A binder at this site must cover nonpolar patches on a helix while satisfying the backbone groups and charged side chains of neighbouring strands. The target is a nuclear transport factor 2 family protein from Macrococcus, and the binder is a nanobody. All structures and binding outcomes here are computed, not measured.

Target sequence: MSYVHLLAAWQHQDLEEVKSLIDENVIATLVHPDGLVSNLSYEGLVDFFHERFSRQQDWNFEIIYKTERDTQSIVIMKMTREDKDFNGVDSPSLSLLTFNMSEGVNKLIRAHFELGLNQ

Starting nanobody: QVQLQESGGGLVQAGGSLRLSCTTSGLTSSITVMSWFRQAPGEEREFVGAIDTESGRTDYADSVKGRFTISRDNAKNTFYLQMNSLKTEDTAVYYCAALVREVGPRPRYRIYWGQGTQVTVSS

Numbering is sequential along each chain. Target residues are labelled as such, and all others belong to the nanobody. Each round modifies the incumbent, the best design so far.

## Round 1

According to the prediction, the L99S, Y109H and R110V variant binds far worse than the starting design. In CDR3, L99 originally rests against target Y3, Y109 lies along target strand residues F61, E62 and I63, and R110 contributes little contact. The variant has no reliable pose, so the cause is unresolved.

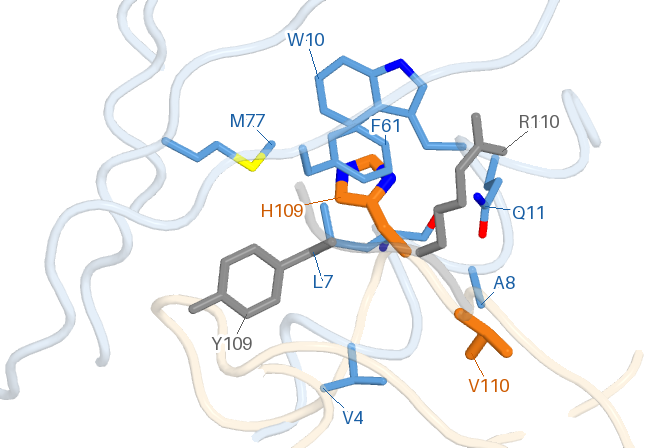
Y109H and R110V, overlaid on the earlier pose near target L7, Q11 and F61, with old side chains gray, new ones orange and target residues blue. Each close-up shows one of several predicted models, with close polar atoms joined by dashes; only those that persist from model to model count as bonds in the text.

## Round 2

Modelling suggests that S35N with D52Y greatly loosens binding. S35, in CDR1, grazes target V4, while D52, in CDR2, touches target M1 and forms a salt bridge with target K66. No dependable pose emerges, and crowding by the larger side chains is one possible reason.

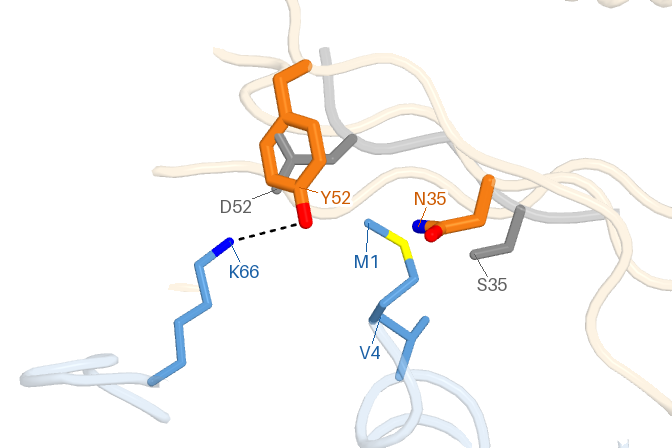
D52Y and S35N beside target M1, V4 and K66.

## Round 3

With Y109Q and R110L, the complex is predicted to remain about as stable, and the incumbent stays. Glutamine retains the tyrosine's packing and its backbone hydrogen bond to target F61, suggesting that an aromatic ring is dispensable here. L110 makes only marginal contact.

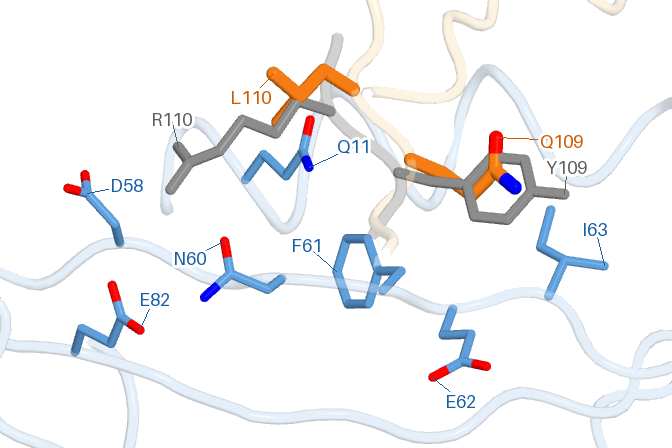
Y109Q and R110L near target Q11, F61, E62 and I63.

## Round 4

Set against the incumbent, the T32I and P107V variant shows superior predicted binding and replaces it. Neither side chain at CDR1 position 32 holds a steady contact. In CDR3, P107 rests on target E62, whereas V107 makes a backbone hydrogen bond to target N60. The Y109 backbone switches from target F61 to target N60, and R110 bonds to the backbone of target W59. Removing the rigid proline may let the loop settle differently.

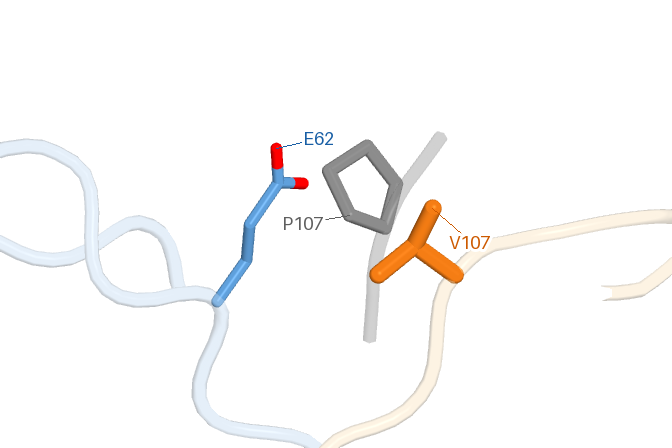
P107V beside target E62.

## Round 5

V33P, D59M and R110P leave a far weaker predicted binder. In the incumbent, CDR1 residue V33 touches target M1, CDR2 residue D59 hydrogen-bonds to that residue's backbone, and R110 engages target D58 and W59. The new side chains cannot make those polar bonds, and the prolines may distort the loops, but no trustworthy pose is available to confirm this.

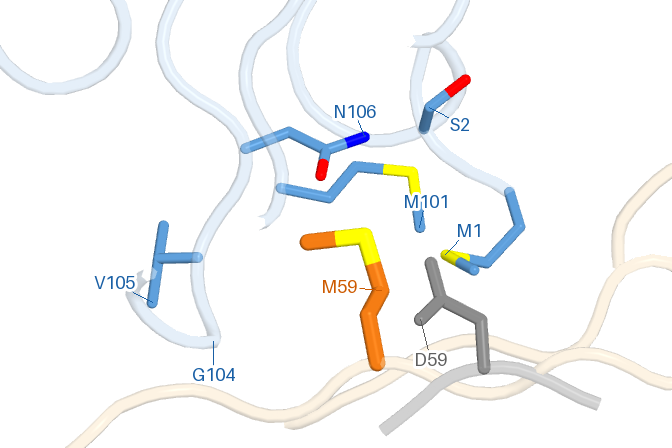
D59M near target M1 and S2.

## Round 6

According to the prediction, the R108T and Y109T variant binds worse than the incumbent. R108 forms salt bridges with target D58 and E82, while threonine merely touches target N60. T109 bonds to the backbone of target F61 but gives up packing on target E62 and I63, and R110 loses its bond to target W59. Both shorter side chains may contribute.

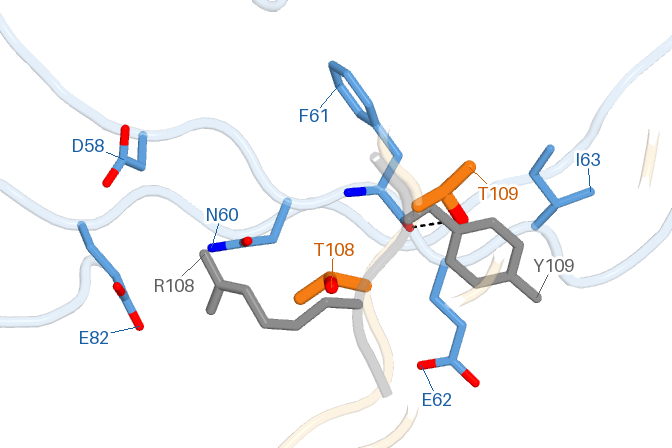
R108T and Y109T near target D58, F61 and E82.

## Round 7

Modelling suggests that D59M with R108L sharply loosens binding. These nonpolar side chains can replace neither the D59 hydrogen bond to target M1 nor the R108 salt bridges, and no reliable pose is found. D59M recurs from round 5, which casts suspicion on it without isolating its effect.

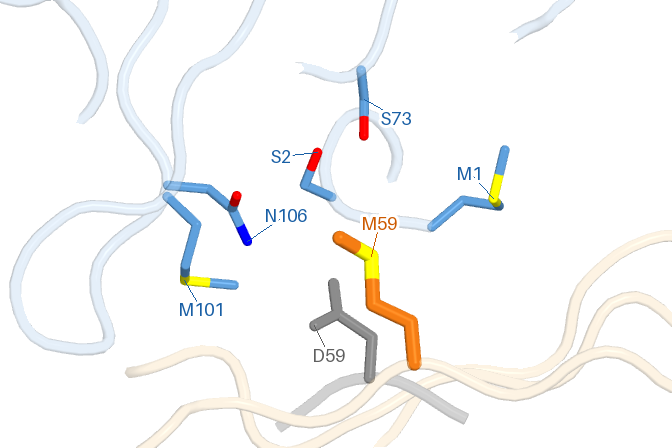
D59M near target M1, S2 and M101.

## Round 8

Owing to S29F and Y109D, the complex is predicted to strengthen greatly, and this variant becomes the incumbent. CDR1 position 29 has no steady contact before or after. D109 gives up the tyrosine's contacts with target N60 and E62, restores backbone pairing with target F61 and bonds to the backbone of target I63. R101 also bonds to that backbone, and E54 gains a salt bridge with target K66. This polar network plausibly explains the gain, although S29F may act indirectly.

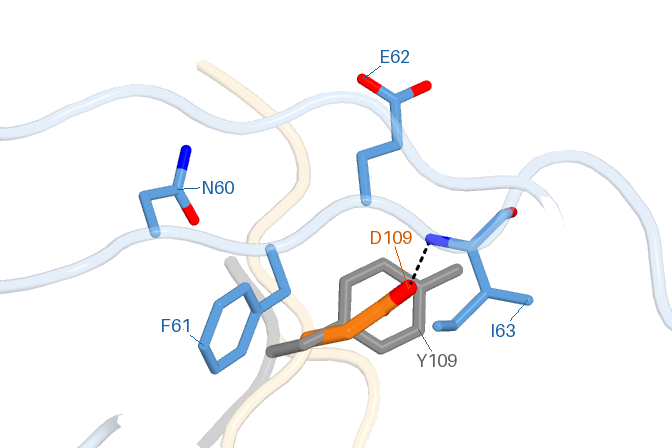
Y109D beside target N60, F61, E62 and I63.

## Round 9

Compared with the incumbent, the R101N and R110H variant shows far inferior predicted binding. In CDR3, the shorter N101 loses the arginine's bond to the backbone of target I63 and finds no stable partner. H110 hydrogen-bonds to target Q11, which R110 only rests against. The loss at position 101 is therefore the likelier cause.

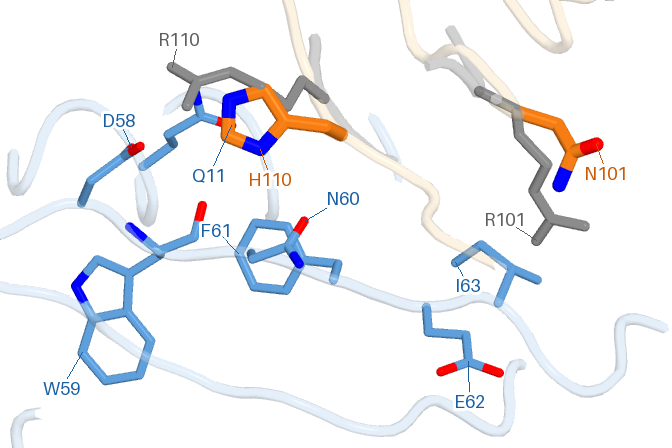
R101N and R110H near target Q11 and I63.

## Round 10

V33I and I111R leave a much weaker predicted binder. V33 covers target M1 and V4, while CDR3 residue I111 sits on target helix residues L7 and A8 and makes a backbone hydrogen bond to target Q11. The variant cannot be placed with confidence. A long, charged arginine probably suits this nonpolar patch poorly, though V33I may also crowd its neighbours.

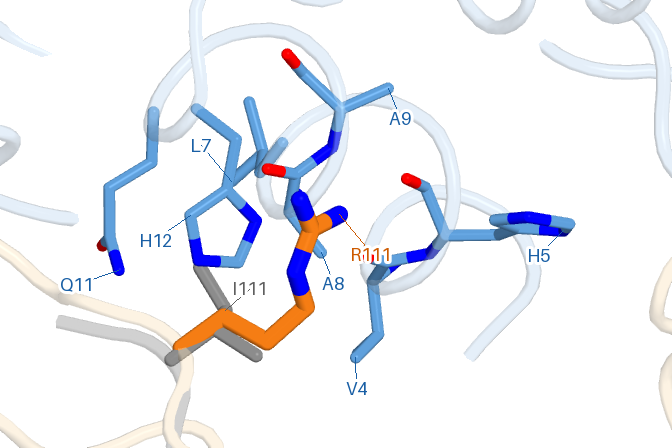
I111R, overlaid on the earlier pose beside target L7, A8 and Q11.

## Round 11

According to the prediction, the I32W and D109F variant binds far worse than the incumbent. Tryptophan reaches target I63 and K66, turning a marginal contact into packing. F109 lies along the strand as tyrosine did, with its backbone bonded to target N60 rather than F61. The D109 and R101 bonds to target I63 disappear, as does the E54 salt bridge. Added nonpolar contact apparently cannot compensate.

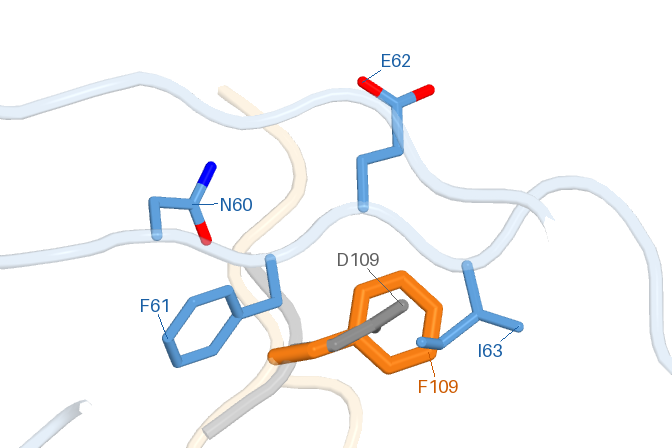
D109F beside target N60, F61, E62 and I63.

## Round 12

Modelling suggests that A50Y with I111V leaves binding essentially unchanged, so neither is retained. In CDR2, Y50 keeps the contact with target M1 and adds a hydrogen bond to target E68. V111 preserves the isoleucine's contacts and also touches target V4, consistent with a patch that accepts compact, branched side chains. The extra contacts bring no evident benefit.

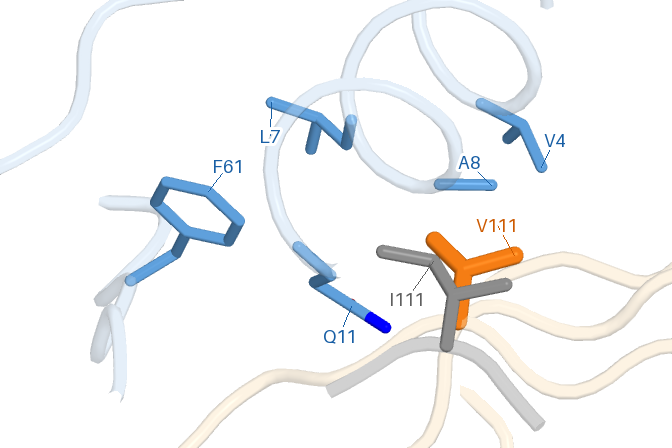
I111V against target V4, L7, A8 and Q11.

## Round 13

With I51M and R106H, the complex is predicted to hold about as before, and the incumbent stays. CDR2 position 51 only brushes target M1 in either form. In CDR3, H106 loses the arginine's salt bridge with target E82, while R110 gains a hydrogen bond to target N60. The bridge appears dispensable or compensated.

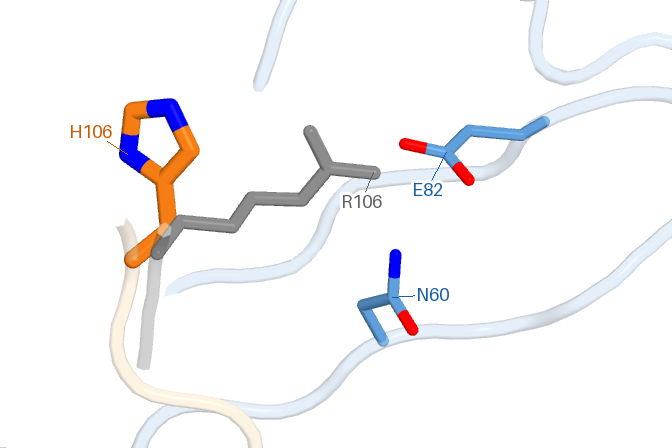
R106H near target N60 and E82.

## Round 14

Set against the incumbent, the D52S, P105S and R110H variant shows superior predicted binding and takes its place. S52 still touches target M1 but loses the salt bridge with target K66, and CDR3 position 105 remains without steady contact. H110 adds a hydrogen bond to its packing on target Q11. Framework residue R45 gains a salt bridge with target E17, while D109 loses packing on target F61. No substitution can be credited alone, but the result further implicates R101N in round 9.

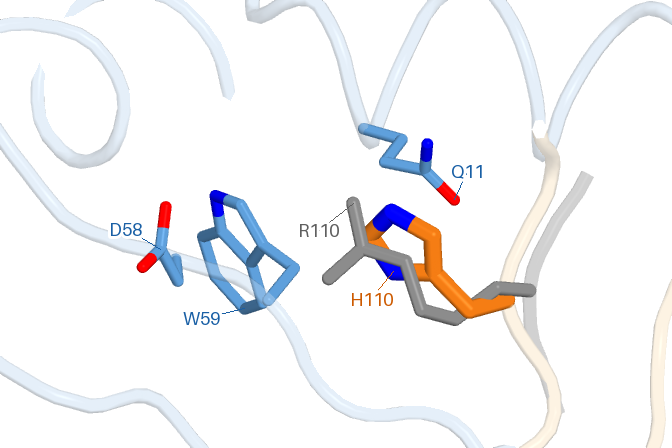
R110H near target Q11, D58 and W59.

## Round 15

H110I and I111Y leave a far weaker predicted binder. I110 cannot make the histidine's hydrogen bond and only grazes target Q11. Y111 keeps the helix contacts and bonds to the backbone of target V4, but L99 loses contact with target Y3. The bulky ring may shift the loop, since leucine at position 110 was tolerated in round 3.

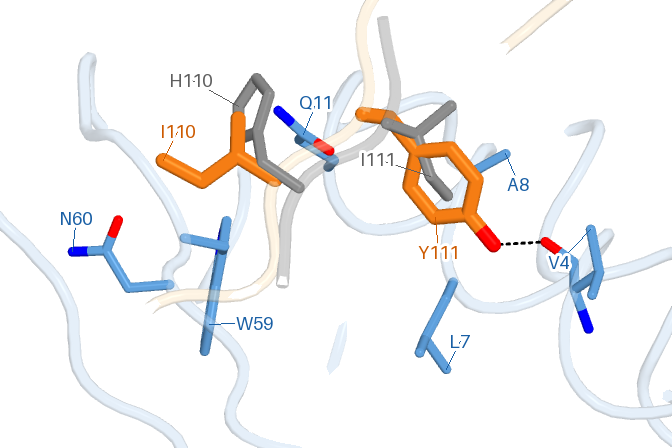
H110I and I111Y near target V4, L7, A8 and Q11.

## Round 16

According to the prediction, the S30G and V107P variant binds worse than the incumbent. CDR1 position 30 makes no steady contact in either form. V107 now rests on target E62, which proline scarcely reaches. Together with round 4, this points to valine as the better fit, although neither round changes this position alone.

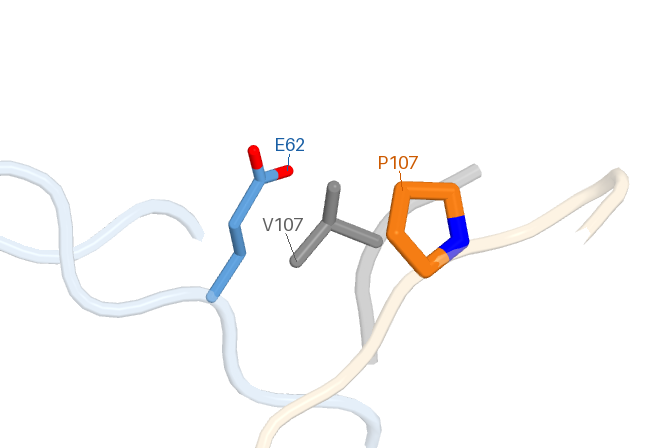
V107P beside target E62.

## The final design

The best design overall comes from round 14 and carries S29F, T32I, D52S, P105S, P107V, Y109D and R110H. It is predicted to bind far better than the starting nanobody, with a confidently modelled interface.

Final sequence: QVQLQESGGGLVQAGGSLRLSCTTSGLTFSIIVMSWFRQAPGEEREFVGAISTESGRTDYADSVKGRFTISRDNAKNTFYLQMNSLKTEDTAVYYCAALVREVGSRVRDHIYWGQGTQVTVSS

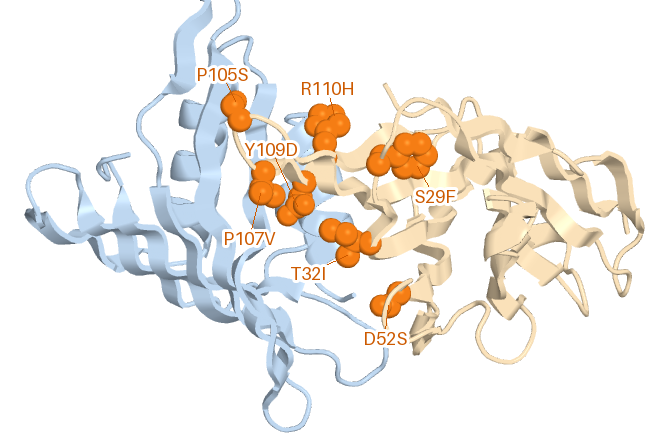
The final complex, with the target pale blue, the nanobody pale orange and the side chains that differ from the start as orange spheres.

The predictions favor a CDR3 that satisfies the backbone of the target strand. D109 pairs with target F61 and, along with the long R101 side chain, bonds to target I63. Valine at 107 and arginine at 108 extend the contact over target E62 and N60.

On the target helix, the predictions favor isoleucine or valine at 111 against target L7 and A8, with histidine at 110 bonding to target Q11. L99, F37 and W113 cover target Y3, H5 and H12, respectively. Around target M1, the preferred design has nonpolar V33, small S52 and a hydrogen bond from D59. Salt bridges from R45 and R57 complete the interface, though neither residue is varied, while those from positions 52 and 106 appear expendable.

Because substitutions are always tested in combination, the cautions are inferences. The predictions disfavor bulky or charged residues at 111, phenylalanine in place of D109, tyrosine at 52, proline at 107, and replacements that remove the polar bonds of D59, R101 or R108.